The target is an Hpt domain-containing protein from a Pseudobdellovibrionaceae bacterium; Hpt domains typically relay phosphoryl groups in signalling pathways. The site is a mostly helical surface where nonpolar patches lie among charged side chains, and the binder is a 94-residue minibinder.

Target sequence: MLTQVTTRHGTYEIDPPADLMEYIPEFLGNREKDLAALQAAIRKGDFPELFRLGHRIKGVCQPFGFEVLGKIAEDLESAAHREDRGICEAMIAEFGNVLVKVRKDFPFSEPEPATTLM

Starting binder: SKEEFLELAEEFSDALDDIEDKFAENFPVSKSLKDILKELEEVKKELKEFRKYYLEQGVLDEEAIEIIEELEDNAEGLLADFDIYDRFLAKREQ

Computed backbone of the complex, before any changes:
Amino acid sequence: MLTQVTTRHGTYEIDPPADLMEYIPEFLGNREKDLAALQAAIRKGDFPELFRLGHRIKGVCQPFGFEVLGKIAEDLESAAHREDRGICEAMIAEFGNVLVKVRKDFPFSEPEPATTLM
Amino acid sequence: SKEEFLELAEEFSDALDDIEDKFAENFPVSKSLKDILKELEEVKKELKEFRKYYLEQGVLDEEAIEIIEELEDNAEGLLADFDIYDRFLAKREQ
């Protein structure tokens, strides 16, 4: 399945390997948990935590066919290192926007994040 | 001491970073993923002992507890994604 998303970094194609598709909902569920963790960290101004989360997300996304999430995480990691709150906030928002866009093409295993609906 | 705690915490952070790099660089080698998972489980075990040791010493303030929890969450997050891909590789071999 081929999906395109456009970010401020450019247009990315999301094309996971066909035999990986049954695992994509669980992978994306983990990314929803990451979004919640990123939102919690930025609320606390916890730049070391933002750096660690960005680094981990960067390292895991490409093998699943989600290079765009990895790129956003790389920029987040760099911004967190500089303690640039504004860019961190922008990258977290972009991360969330990508997840919203991909919901149409990839069923998620997890419900919406509890922090958004509670 | 608090200084000693912070140095060890940094070593755990570096170990987790190294595991992440091995995953990203050696993918999709199934043998390498087994070794990577084994290393990650050992780091998780060591983190539990690290928390227990410093809790018993009375050294853990709010900042130290937060650092440990963040390291543990990082390790759990890696395991969650590595486990997905390990299951995928196992099925692909069938």

The binder meets the site mainly through its first and third helices. Each candidate makes one or two substitutions in the template, the best design so far, and is compared with it. All structures and outcomes here are computed predictions, and none has been checked by experiment.

The first candidate, Y85P, scores far below the starting template. Binder Tyr85, in the third helix, rests against the target's Pro63 and Phe64, and with proline there the complex cannot be modelled reliably. Proline removes the aromatic ring and probably disrupts the helix too.

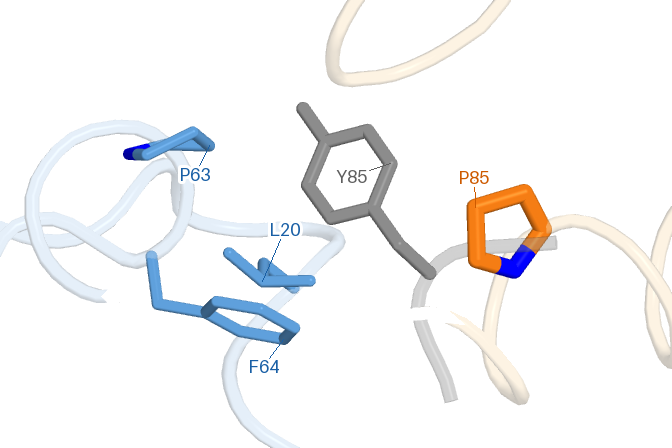
Y85P overlaid on the template's pose near target Leu20, Pro63 and Phe64, with the old side chain gray, the new one orange and target residues blue. Only one of the repeated predictions is pictured each time, with dashes for its possible hydrogen bonds; the discussion ignores those that don't recur across predictions.

F88Y+R92I comes out level with the template. Further along that helix, tyrosine keeps the phenylalanine's contacts with target Asp19, Leu20 and Tyr23, while isoleucine trades the arginine's salt bridge to Asp19 for simple contact.

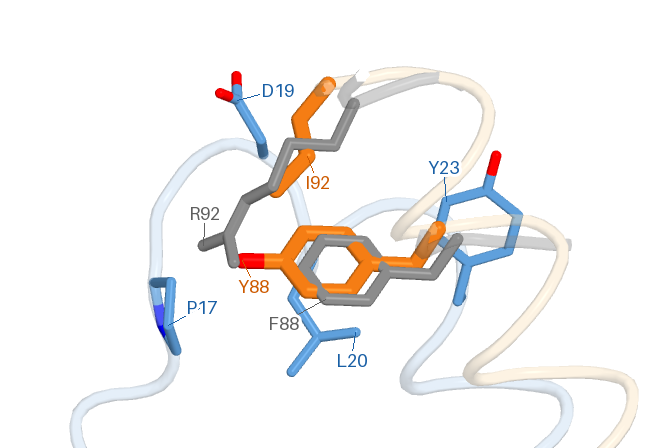
F88Y+R92I beside target Pro17, Asp19, Leu20 and Tyr23.

F27Y+F88Y scores above the template and replaces it. Binder residue 27, in a loop, still leans on target Pro63. This time binder Tyr88 also hydrogen-bonds to target Asp19, so its ring covers a nonpolar patch while its hydroxyl finds a polar partner. That may help, though neither substitution is tested alone.

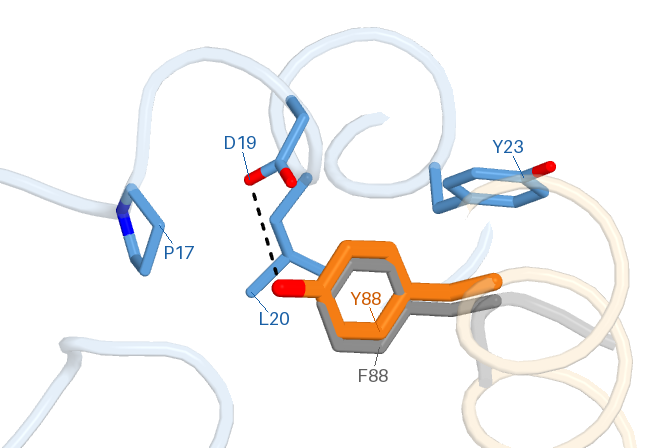
F88Y with target Pro17, Asp19, Leu20 and Tyr23.

With D81G, the design falls far below the template. Binder Asp81, in the third helix, forms a hydrogen bond to target Asn30 and a salt bridge to Arg31, and touches Val60. Glycine offers none of this and may loosen the helix; no dependable binding pose emerges.

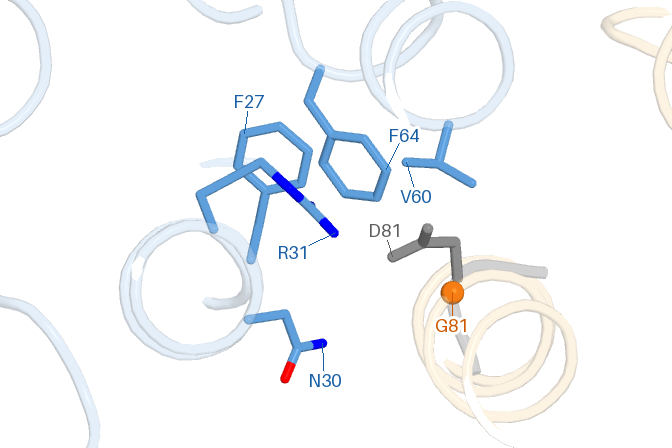
D81G among target Phe27, Asn30, Arg31, Val60 and Phe64.

L78S scores above the template and is carried forward. The leucine, also in the third helix, presses against target Arg56, whereas serine only grazes it. On the binder's first helix, Asp17 and Asp21 gain contacts with target His55, while Glu20 loses its hydrogen bond to that histidine and settles against Arg56. A smaller side chain may leave the arginine and its neighbours more room.

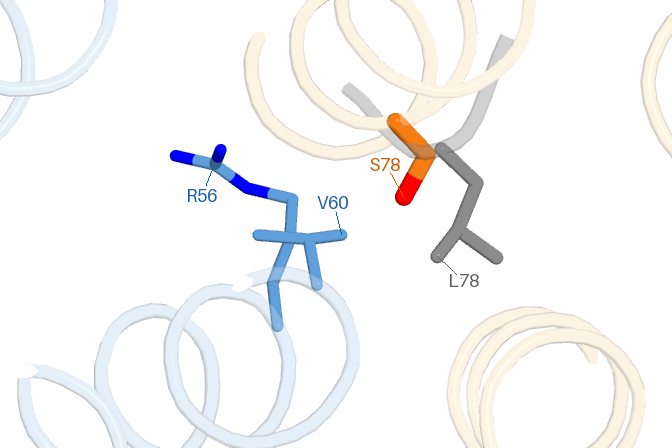
L78S next to target Arg56 and Val60.

E20Y+K91R lands far below the template. Tyrosine lies against target His55 and Arg56 as the glutamate did, but hydrogen-bonds to the Arg56 side chain instead of its backbone. At binder position 91, arginine keeps the salt bridge to target Glu22 without the lysine's close packing. These modest changes do not readily explain so large a drop.

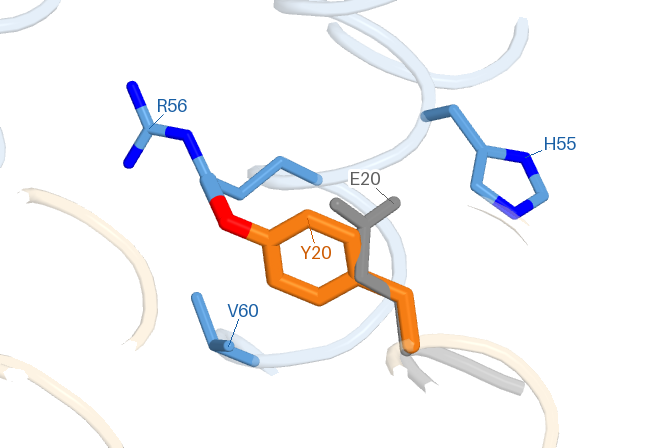
E20Y alongside target His55, Arg56 and Val60.

The pair E70D+D81S also scores far below the template. Binder Glu70, in the third helix, reaches target Lys44 and Arg52; the shorter aspartate loses both salt bridges yet stays near the like charges of Asp46 and Glu49. Binder Ser81 keeps the Val60 contact but gives up Asn30 and Arg31. Either loss could be costly.

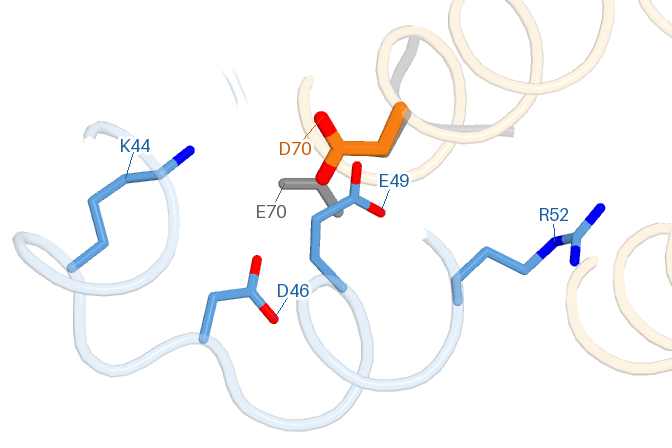
E70D amid target Lys44, Asp46, Glu49 and Arg52.

E72I makes no appreciable difference. Neither glutamate nor isoleucine at this third-helix position keeps steady contact with the target.

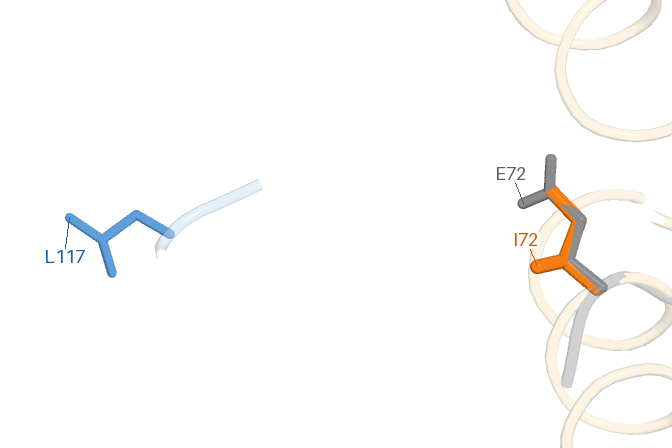
E72I shown with target Leu117.

S78G scores on a par with the template, which keeps its serine. Glycine brushes target Arg56 just as lightly, suggesting that small size matters more here than the hydroxyl.

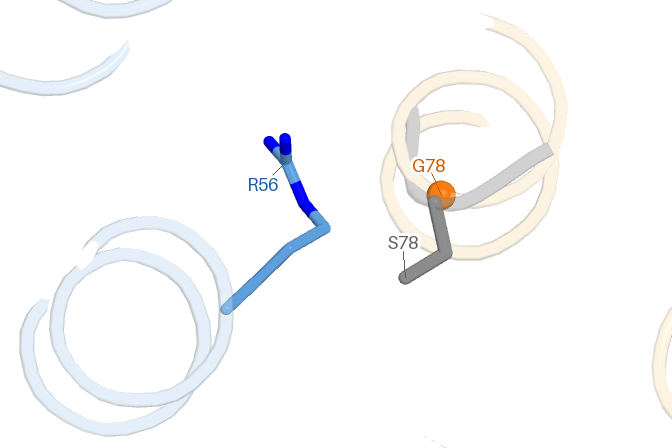
S78G beside target Arg56.

For E72I+F82Y, the score is again essentially unchanged. Binder position 72 stays clear of the target, and the ring at position 82 only skims target Val60, with or without a hydroxyl.

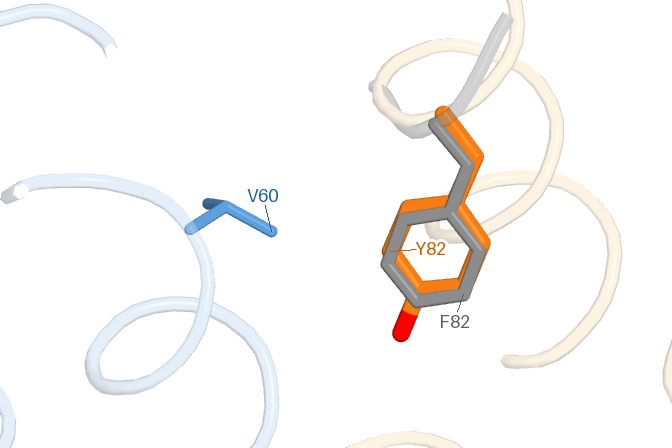
F82Y near target Val60.

D17L+E20T scores above the template and takes its place. In the first helix, leucine retains the aspartate's contact and backbone hydrogen bond with target His55 and extends to Phe51 and Arg52. Threonine gives up the glutamate's hydrogen bond to the Arg56 backbone but nestles against His55, Arg56 and Gly59. Uncharged side chains may fit this stretch more snugly, though the credit cannot be divided between them.

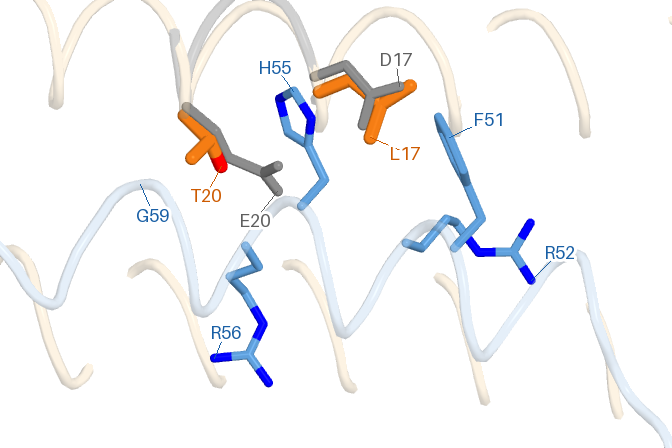
D17L+E20T facing target Phe51, Arg52, His55, Arg56 and Gly59.

L71E+S78W drops far below the new template. In the third helix, binder Leu71 lies against target Arg52, a contact that glutamate fails to hold despite its complementary charge. Tryptophan adds contacts with target Arg56 and Val60, but binder Thr20 loses Arg56 and Gly59, and binder Ala24 loses Gly59. The large ring may wedge the first helix away, although the lost leucine could matter as well.

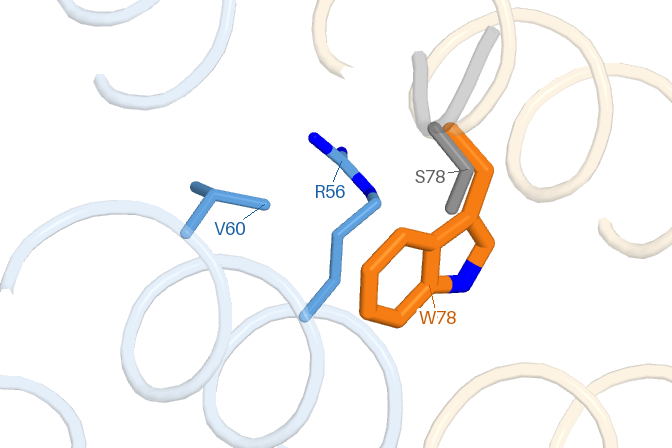
S78W with target Arg56 and Val60.

F23Y roughly matches the template. Binder Phe23, in the first helix, touches target Val60 and Pro63; tyrosine keeps only Val60. Binder Thr20 and Tyr85 also shed contacts, and it is unclear why these losses cost so little.

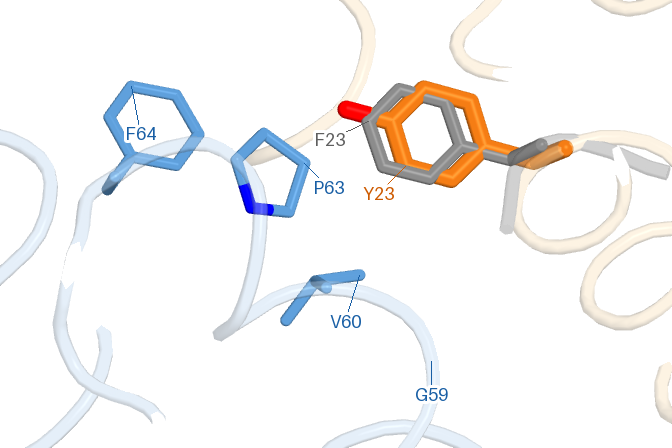
F23Y near target Gly59, Val60, Pro63 and Phe64.

E66Q scores neither clearly above nor below the template. Binder Glu66, early in the third helix, pairs with target Lys44 but sits close to the negatively charged Asp46. Glutamine loses the salt bridge and hydrogen-bonds to Asp46 instead, so lost attraction and relieved repulsion may cancel.

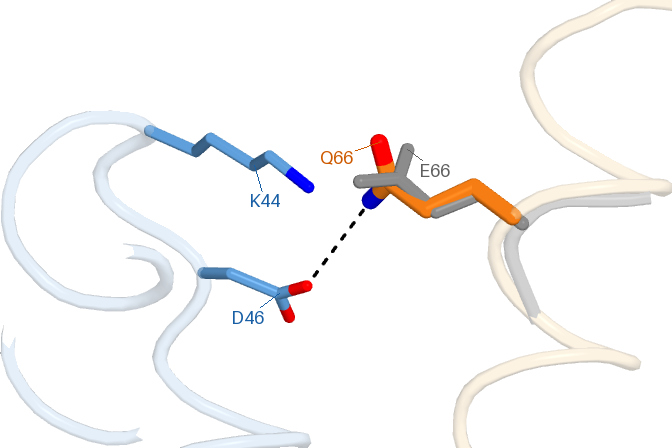
E66Q with target Lys44 and Asp46.

L17A+R92I likewise ends up about even. Alanine keeps the contact and backbone hydrogen bond with target His55 but no longer reaches Phe51 or Arg52. Binder Ile92 sits more firmly against target Asp19 than the arginine did, while binder Tyr88 loses its hydrogen bond there. Unless the substitutions offset each other, the leucine's extra reach is dispensable.

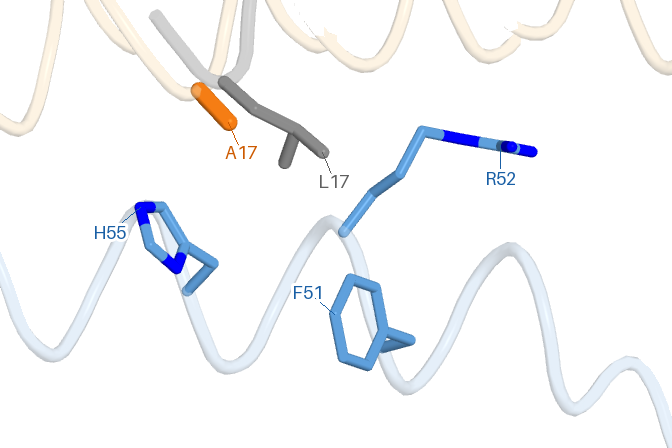
L17A beside target Phe51, Arg52 and His55.

Y27H+S78P scores below the template. Binder Tyr27 spans target Gln62 and Pro63, while the smaller histidine reaches only Pro63. Proline sits closer against target Arg56, and binder Asp81 loses a salt bridge it had formed with that arginine. Reduced loop contact, a strained helix or both could be responsible.

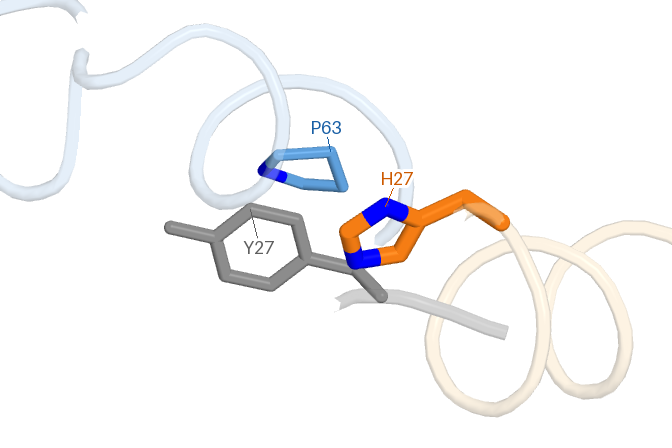
Y27H near target Pro63, with the template overlaid on the candidate's pose.

E70Y+N74Q finishes below the template. Tyrosine replaces the glutamate's two salt bridges with a hydrogen bond to target Lys44. One helical turn away, glutamine hydrogen-bonds to the target's Arg52 backbone and to Arg56, both of which asparagine hardly touched. However, binder Leu17 loses target Phe51, Leu71 loses Arg52, and Asp81 loses its Arg56 salt bridge. The new bonds apparently do not make up for these losses.

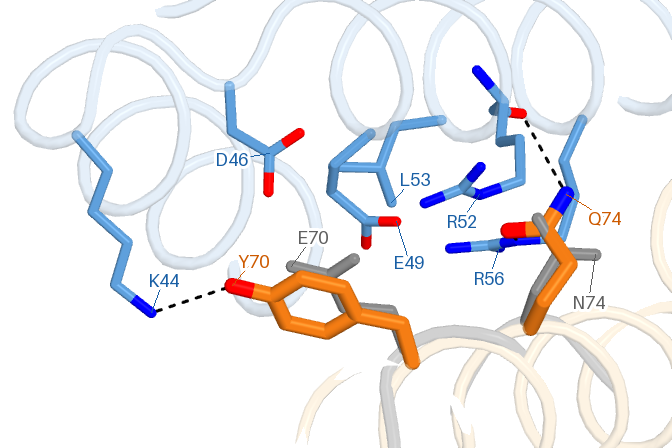
E70Y+N74Q among target Lys44, Asp46, Glu49, Arg52, Leu53 and Arg56.

The best design overall carries D17L+E20T+F27Y+L78S+F88Y. It scores far above the starting binder, and its interface is predicted with confidence.

Final binder: SKEEFLELAEEFSDALLDITDKFAENYPVSKSLKDILKELEEVKKELKEFRKYYLEQGVLDEEAIEIIEELEDNAEGSLADFDIYDRYLAKREQ

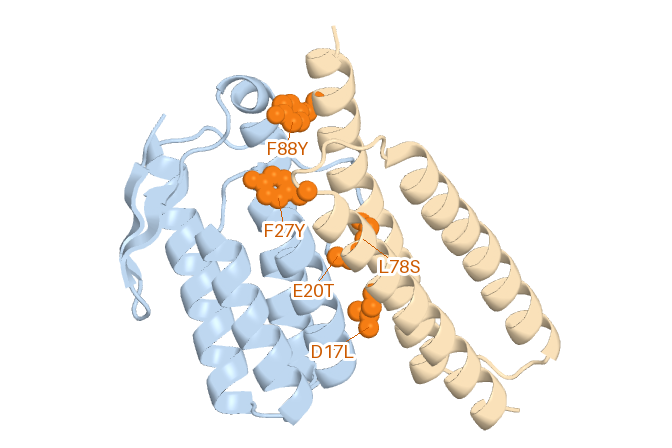
The whole final complex, with the target pale blue, the binder pale orange and side chains that differ from the start as orange spheres.

Against this target, the predictions favor acidic side chains facing the basic residues. The clearest case is binder Asp81, which engages target Asn30, Arg31 and Arg56. Binder Glu70 also appears useful for reaching Lys44 and Arg52, although its replacements were only tested in pairs. At the site's acidic edge, binder Arg87 and Lys91 pair with target Glu26 and Glu22.

The favored nonpolar contacts come from binder Ile84 against target Tyr23, Phe27 and Phe64, and from aromatic rings at binder positions 23, 27, 85 and 88. The first three cluster around target Pro63, while the last covers Leu20 and Tyr23. Near target His55, Arg56 and Gly59, the models favor compact side chains: serine or glycine at binder position 78 and, less certainly, threonine at 20 alongside an uncharged residue at 17. Binder positions 66, 72, 82 and 92 look tolerant of the changes tried.

The predictions argue against removing the charge at binder position 81 and against proline in the third helix. Bulky rings at 20 or 78 and the loss of Leu71 also warrant caution, though each came with a second substitution.